Researcher: The target is an SCP2 domain-containing protein: MAQPKDFRVSVLFEILEGQLKQSGKPFVDKVKGTFCFKIKKDGKMGVWVVDMKNGSGSVKYDPKGKAEVTITIDDEDFIKLLTNELNPQQAFFQGKMKLAGNLGLAMRMKALESQLRPKL

The starting antibody Fv, numbered sequentially along each chain, is: VH: QVQLVQSGAEVAKPGTSVKLSCKASGYTFPNANVQWVKQRPGQGLEWIGTISLVEDTTGYAQKFQGKATLTADKSSKTVYMHLSSLASEDSAVYYCARTELPPDTLNQYWGQGTSVTVSS VL: DIVMTQSHLSMSTSLGDPVSITCKASQDVDDLLAWYQQKPGQSPRRLIYSASTRDIGVPDRFTGSGAGTDFTFTISSVQAEDLAVYYCQQEYSNIHTFGGGTKLEIK

Computed backbone of the complex, before any changes:
Amino acid sequence: MAQPKDFRVSVLFEILEGQLKQSGKPFVDKVKGTFCFKIKKDGKMGVWVVDMKNGSGSVKYDPKGKAEVTITIDDEDFIKLLTNELNPQQAFFQGKMKLAGNLGLAMRMKALESQLRPKL
Amino acid sequence: QVQLVQSGAEVAKPGTSVKLSCKASGYTFPNANVQWVKQRPGQGLEWIGTISLVEDTTGYAQKFQGKATLTADKSSKTVYMHLSSLASEDSAVYYCARTELPPDTLNQYWGQGTSVTVSS
Amino acid sequence: DIVMTQSHLSMSTSLGDPVSITCKASQDVDDLLAWYQQKPGQSPRRLIYSASTRDIGVPDRFTGSGAGTDFTFTISSVQAEDLAVYYCQQEYSNIHTFGGGTKLEIK
């Protein structure tokens, strides 16, 4: 069974969780959605559920998690997107990022990406 | 650009079924949903249901539960709608619409419509 | 299902005048609302999504506003080609309900 430590992005989700606990209400008020990140690495899949709909928001590692929007991407590609090493338009065009569910909510999440970007 | 071509007009007897198709041509993005819409003569638009082309998940209006079934064939870029137990109220024009999520926009394309006539 | 209500079945206006069409949701749908135009004998065309975002190629005279339950679609200067029926559609829930439509007539 895949564990959070198997994925480089686990640190990014920890940072996001901390940000939501500290001042998540403004993000929840703007996003009002739930997001399931399916991260692939070495034949394993890790699943994080980001709740930006209830309370001040939360992040949970949940291999059986579901949400209004599902994002599927490789661990390395997600890191590259967040560090500006991979162009989001190229990643989307090349099929490196798969989005399913409520596409309007997916657009809203993309608009807030810069505020969710971890500080490295 | 994407074009949606729907199957030809159908004339059917009450109690039978019909399967309508909606084929996409041109350059398509993989992150897409297809919705089906009913319009009776002189009437407004009714949403029937939507199928996700990433997960093959479906959602239907309560009125169309058990009436309509959406399926997709990704290799042929075709979505199908099966209408069962046809009755006179099913006589309508049926549209398909594809919504795609490229990186910066939410593109939408409509088919030309398929007329279904249920004769008693 | 979320009910979308367009209170006016038809509206009359003169060329060059502004017109506003309203849509009310039976519950909060955030800004996940689209506006559609259907000209006689044609397929519907989405003009606005996410309450206020114009689709590519949609003229500046078409605008949308609102959030929650109350939404407005405005044509700032009506032109002859704007003769159509206009529909709202919410996409907040997994059931994407249309409003009943408002026919725009030109005096």

Modeller: The structures and the effect of every substitution are computed predictions, not measurements.

Researcher: In CDR-H3, VH Pro102 grazes target Phe92 and Lys110, and VH Thr105 grazes target Met107. Do VH Pro102Thr and Thr105Ile compromise predicted recognition of the target?

Modeller: No, predicted recognition improves greatly, and this mutant becomes the incumbent. Both new residues make only light contact, but VH Asp104 gains a salt bridge to target Lys110, VH Pro103 meets target Pro88, and VH Pro30 meets target Phe93. Hydrogen bonds to target Gly101 and Lys110 are lost. The pair probably helps by repositioning its neighbours.

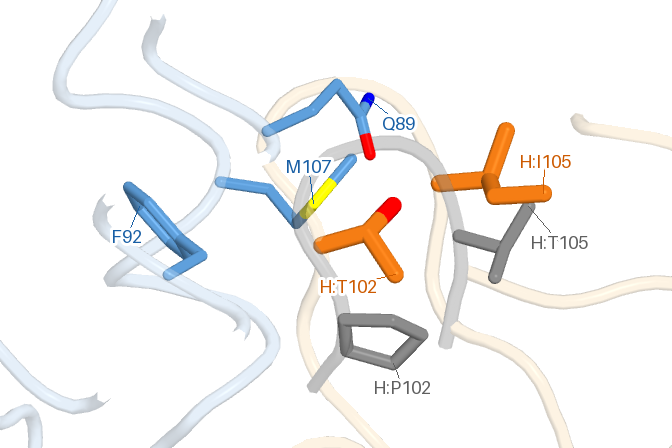
VH Pro102Thr and Thr105Ile, with old side chains gray, new ones orange, and target Gln89, Phe92 and Met107 blue. Dashes in these pictures mark polar contacts in a single prediction; the text counts only contacts that most of the models share.

Researcher: VH Thr28 brushes target Phe93, and VH Thr99 brushes target Leu103. In which direction do VH Thr28Asp and Thr99Gln push modelled binding?

Modeller: Sharply downward. VH Asp28 has no lasting contact, while VH Gln99 still skims target Leu103. Despite gains elsewhere, packing against target Phe93, Leu99 and Met107 is disturbed, which may explain the drop.

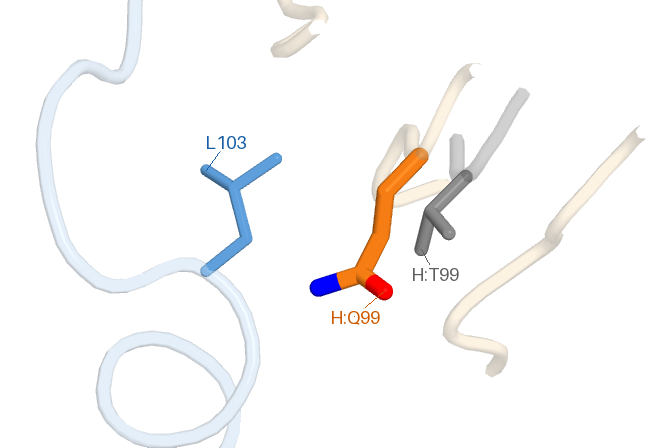
VH Thr99Gln beside target Leu103.

Researcher: VH Ser52, in CDR-H2, just reaches target Ala100, and VL Asp30, in CDR-L1, forms salt bridges with target Lys32 and Arg108. Do VH Ser52Pro and VL Asp30Leu give better predicted affinity than the incumbent has?

Modeller: No, poorer predicted affinity. VL Leu30 rests against target Lys32 but cannot pair with its charge. VH Pro52 makes no stable contact, and VH Val54 leaves target Ala100. Either the missing salt bridges or a disturbed CDR-H2 could be responsible.

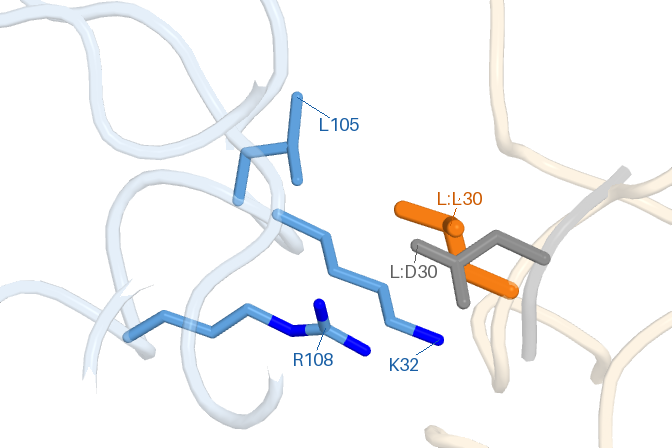
VL Asp30Leu with target Lys32, Leu105 and Arg108.

Researcher: VH Ser52 and Glu55 lie by target Ala100, while VH Leu101 nestles among target Phe92, Leu99, Leu103 and Met107. Do VH Ser52Asn, Glu55Phe and Leu101Ile compromise predicted recognition?

Modeller: Yes, severely. This mutant cannot be placed reliably, so its contacts are unknown. Isoleucine branches nearer the backbone than leucine and might fit that hydrophobic patch poorly, but the other substitutions could matter as much.

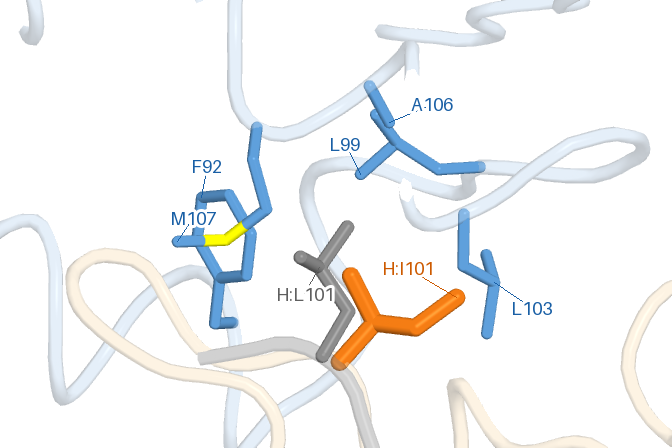
VH Leu101Ile laid onto the earlier design's pose, with target Phe92, Leu99, Leu103, Ala106 and Met107.

Researcher: VH Phe29, in CDR-H1, leans on target Phe92 and Phe93, and VH Leu106 on target Leu103 and Met107. In which direction do VH Phe29Tyr and Leu106Arg push computed binding?

Modeller: Nowhere; it stays roughly put, and the incumbent remains. VH Tyr29 keeps the aromatic contacts and adds a hydrogen bond to target Gln89. VH Arg106 covers the same residues as leucine, plus target Gly104, perhaps because its long aliphatic stem can do similar work.

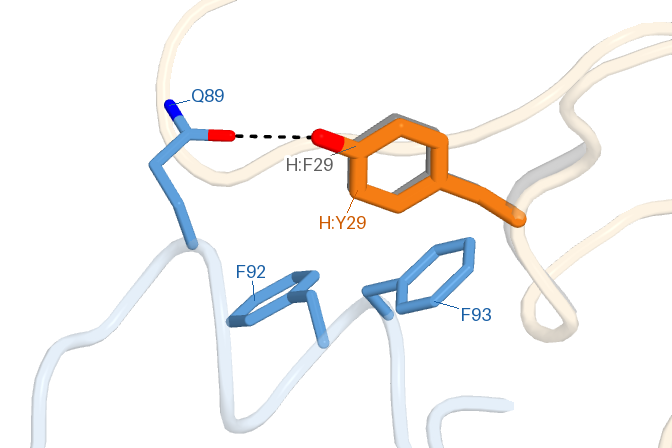
VH Phe29Tyr with target Gln89, Phe92 and Phe93.

Researcher: VL Leu32 sits against target Gly104 and Leu105, and the backbone of VL Tyr92, in CDR-L3, hydrogen-bonds to target Asn102. Do VL Leu32Gly and Tyr92His give better expected affinity than the incumbent has?

Modeller: No, much poorer expected affinity, with no dependable arrangement of the complex. Glycine removes the side chain that covered this stretch of target helix, a plausible cause, although the histidine may contribute.

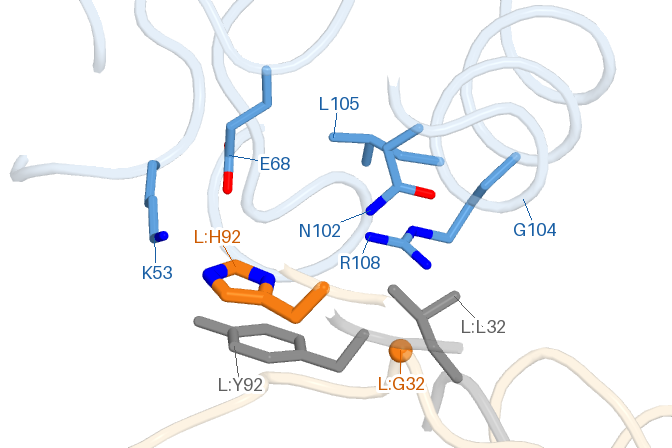
VL Leu32Gly and Tyr92His with target residues including Asn102, Gly104 and Leu105.

Researcher: VH Ser52 grazes target Ala100, and VH Pro103 lies against target Pro88, Gln89 and Phe92. Do VH Ser52Leu and Pro103Tyr compromise modelled recognition?

Modeller: Yes, it is compromised. VH Leu52 brushes target Gly101, and VH Tyr103 keeps proline's partners while adding target Lys110. However, VH Tyr27, Phe29 and Leu101 lose their packing with target Phe93, Phe92 and Leu99, respectively. The added bulk may push neighbouring residues out of place.

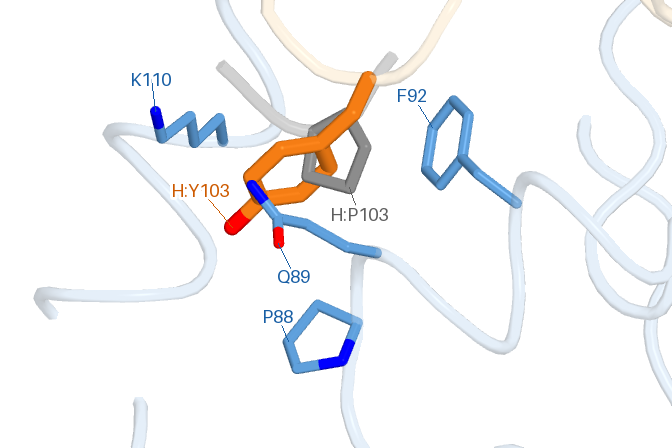
VH Pro103Tyr with target Pro88, Gln89, Phe92 and Lys110.

Researcher: VH Phe29 contacts target Phe92 and Phe93, VH Thr102 skims target Gln89, Phe92 and Met107, and VH Pro103 contacts target Pro88, Gln89 and Phe92. In which direction do VH Phe29Leu, Thr102Leu and Pro103Phe push predicted binding?

Modeller: Downward. VH Leu102 settles against target Gln89 and Phe93, and VH Phe103 adds target Lys110, but VH Leu29 loses target Phe92 and VH Pro30 loses target Phe93. Both aromatic replacements of VH Pro103 accompany a decline, suggesting that compact, rigid proline suits this loop, though neither is tested alone.

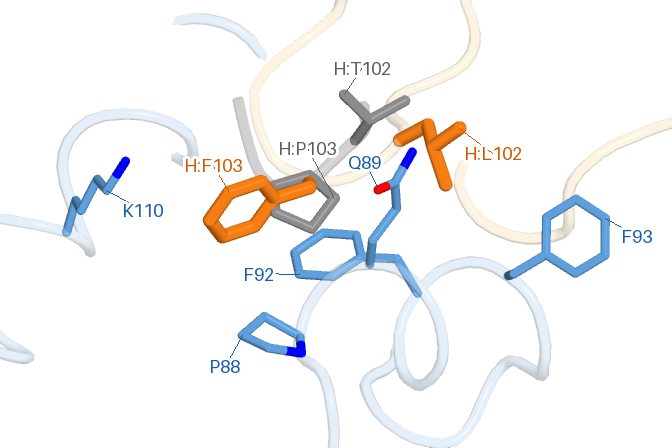
VH Thr102Leu and Pro103Phe with target Pro88, Gln89, Phe92, Phe93 and Lys110.

Researcher: VH Phe29 rests on target Phe92 and Phe93, and VL Asp31 forms a salt bridge with target Arg108. Do VH Phe29Asn and VL Asp31Glu give better computed affinity than the incumbent has?

Modeller: Yes, better computed affinity, and both are carried forward. VH Asn29 still meets target Phe93, VL Glu31 only brushes target Arg108, and VH Asn31 loses its packing against target Leu99. These contacts do not explain the gain.

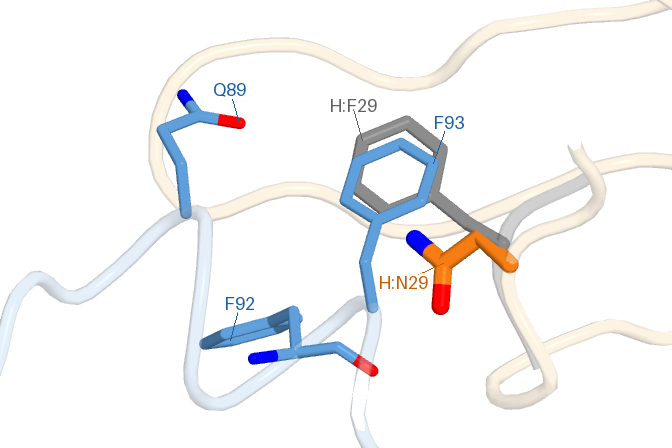
VH Phe29Asn with target Gln89, Phe92 and Phe93.

Researcher: VH Glu55 lies against target Ala100, and VH Asp104 pairs with the charge of target Lys110. Do VH Glu55Leu and Asp104Glu compromise predicted recognition?

Modeller: Yes, heavily, and no trustworthy placement emerges. Leucine removes a charge from CDR-H2, while glutamate lengthens a side chain whose salt bridge may depend on exact reach. Either could account for the loss.

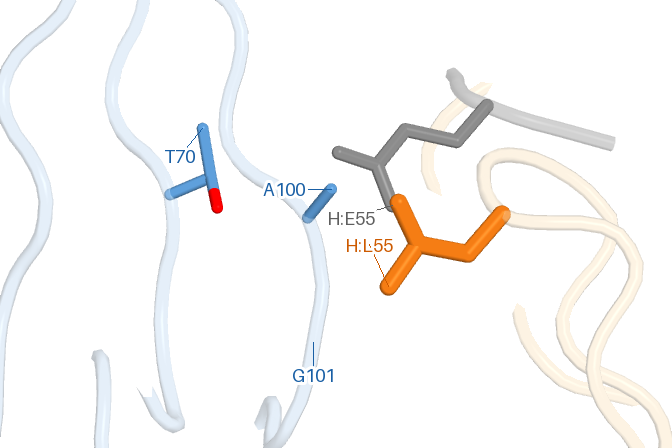
VH Glu55Leu with target Thr70, Ala100 and Gly101.

Researcher: VH Val54 covers the target strand at Leu99 and Ala100, and VH Glu55 also touches that alanine. In which direction do VH Val54Met and Glu55Asp push modelled binding?

Modeller: Steeply downward. VH Met54 shifts to target Lys98 and Leu99, while VH Asp55 stays on target Ala100. Such modest contact changes hardly explain the fall, but keeping one residue hydrophobic and the other acidic is evidently not enough.

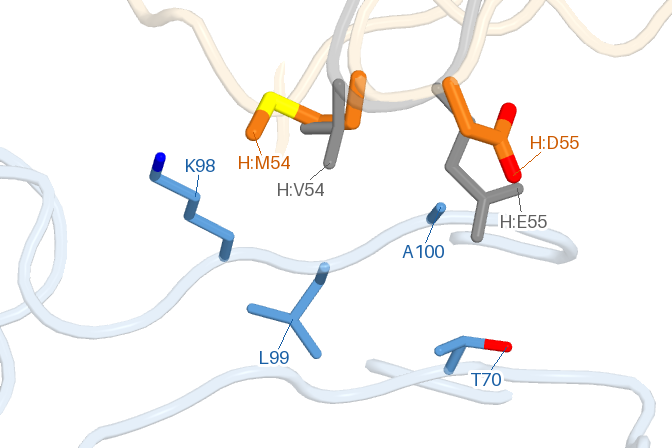
VH Val54Met and Glu55Asp with target Thr70, Lys98, Leu99 and Ala100.

Researcher: VH Thr99 just reaches target Leu103, and VL Tyr92 bonds to target Asn102 through its own backbone. Do VH Thr99Asn and VL Tyr92Leu give better predicted affinity than the incumbent has?

Modeller: No, about equal predicted affinity, so neither is kept. VH Asn99 remains peripheral, and VL Tyr49 replaces VH Leu106 against target Met107. VL Leu92 preserves the hydrogen bond, presumably because a backbone interaction does not require the tyrosine ring.

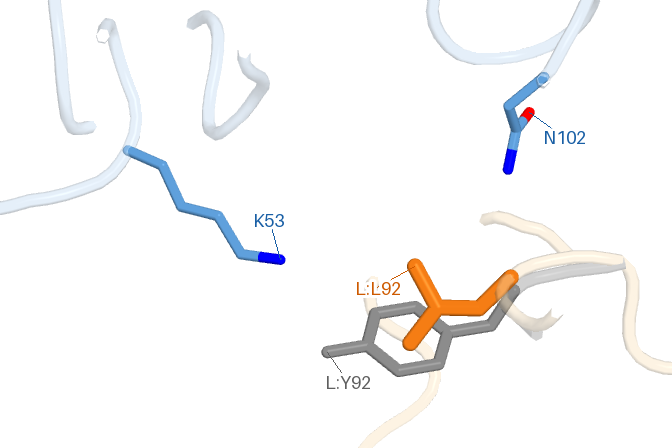
VL Tyr92Leu with target Lys53 and Asn102.

Researcher: VH Pro30 sits on target Phe93. VH Asn31 touches target Lys98 and hydrogen-bonds to the backbone of target Met97 and Leu99. Do VH Pro30Val and Asn31Phe compromise computed recognition?

Modeller: Yes, by a wide margin. VH Val30 has no persistent contact, and VH Tyr27 and Asn29 slip off target Phe93. VH Phe31 lies against target Phe92 and Lys98, but its ring cannot form asparagine's hydrogen bonds, which is a likely cost.

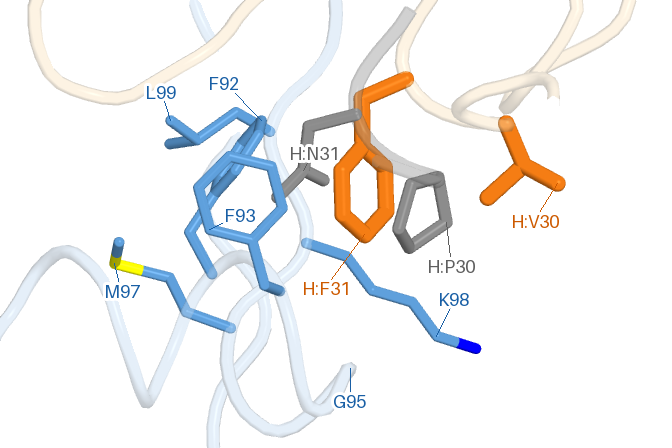
VH Pro30Val and Asn31Phe with target residues including Phe92, Phe93, Met97, Lys98 and Leu99.

Researcher: VH Pro30 contacts target Phe93, VH Asn33 contacts target Leu103, and VH Ser52 grazes target Ala100. In which direction do VH Pro30Val, Asn33His and Ser52Gly push predicted binding?

Modeller: Upward, making this mutant the incumbent. VH Val30 brushes target Lys98, VH His33 stays on target Leu103, and VH Gly52 makes no lasting contact, while VH Val54 gains target Lys98. Histidine may cover the leucine better, or glycine may let CDR-H2 settle against the strand. No single substitution can take the credit.

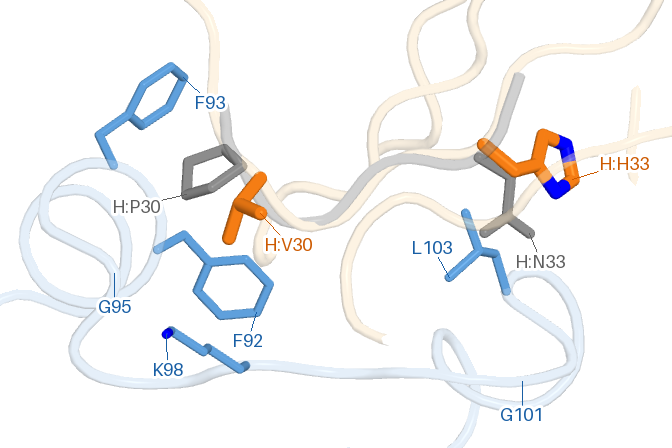
VH Pro30Val and Asn33His with target residues including Phe93, Lys98 and Leu103.

Researcher: VH His33 rests on target Leu103, and VH Val54 spans target Lys98, Leu99 and Ala100. Do VH His33Gly and Val54Met give better modelled affinity than the incumbent has?

Modeller: No, far poorer modelled affinity. VH Gly33 scarcely reaches target Leu103, and VH Asn31 loses target Phe92. Uncovering the leucine probably hurts. VH Met54 keeps valine's partners, yet both mutants carrying it fare badly, so it may also fit poorly.

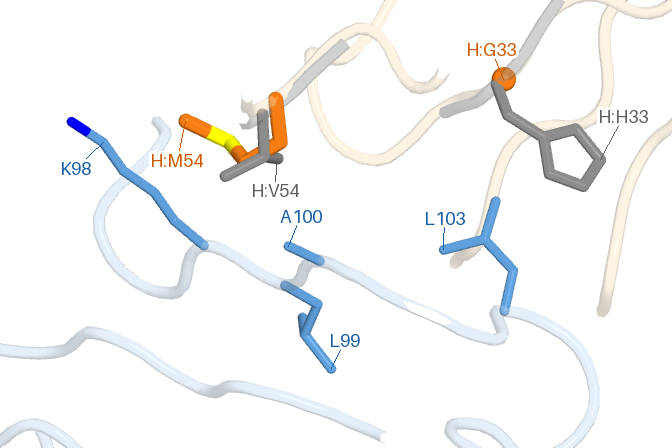
VH His33Gly and Val54Met with target Lys98, Leu99, Ala100 and Leu103.

Researcher: Which design is best overall?

Modeller: The one carrying VH Phe29Asn, Pro30Val, Asn33His, Ser52Gly, Pro102Thr and Thr105Ile, with VL Asp31Glu. It is predicted to bind far better than the starting Fv, through a confidently modelled interface. Its sequence is: VH: QVQLVQSGAEVAKPGTSVKLSCKASGYTNVNAHVQWVKQRPGQGLEWIGTIGLVEDTTGYAQKFQGKATLTADKSSKTVYMHLSSLASEDSAVYYCARTELTPDILNQYWGQGTSVTVSS VL: DIVMTQSHLSMSTSLGDPVSITCKASQDVDELLAWYQQKPGQSPRRLIYSASTRDIGVPDRFTGSGAGTDFTFTISSVQAEDLAVYYCQQEYSNIHTFGGGTKLEIK

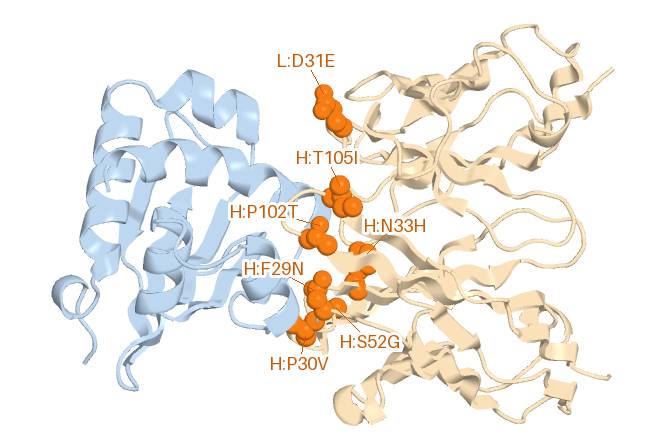
The whole final complex, with the target pale blue, the binder pale orange and side chains that differ from the start as orange spheres.

Researcher: What does this target want from a binder?

Modeller: The predictions favor close coverage of its hydrophobic surface. VH Leu101 sits among target Phe92, Leu99, Leu103 and Met107, with VH His33 and Leu106 also on target Leu103. VH Tyr27, Asn29 and Thr102 meet target Phe93, and VL Leu32 covers target Gly104 and Leu105. Compact side chains appear to suit VH Pro103 on the helix and VH Val54 on the strand, alongside VH Gly52 and Glu55.

They also favor matched polar partners: VH Asn31 for the backbone of target Met97 and Leu99, VH Asp104 for target Lys110, VL Asp30 for target Lys32 and Arg108, and the backbone of VL Glu91 and Tyr92 for target Asn102.

They argue against aromatics at VH 31 or 103, methionine at VH 54, glycine at VH 33 or VL 32, and replacing VH Glu55, VH Asp104 or VL Asp30. Because every mutant combines substitutions, each of these preferences remains an inference.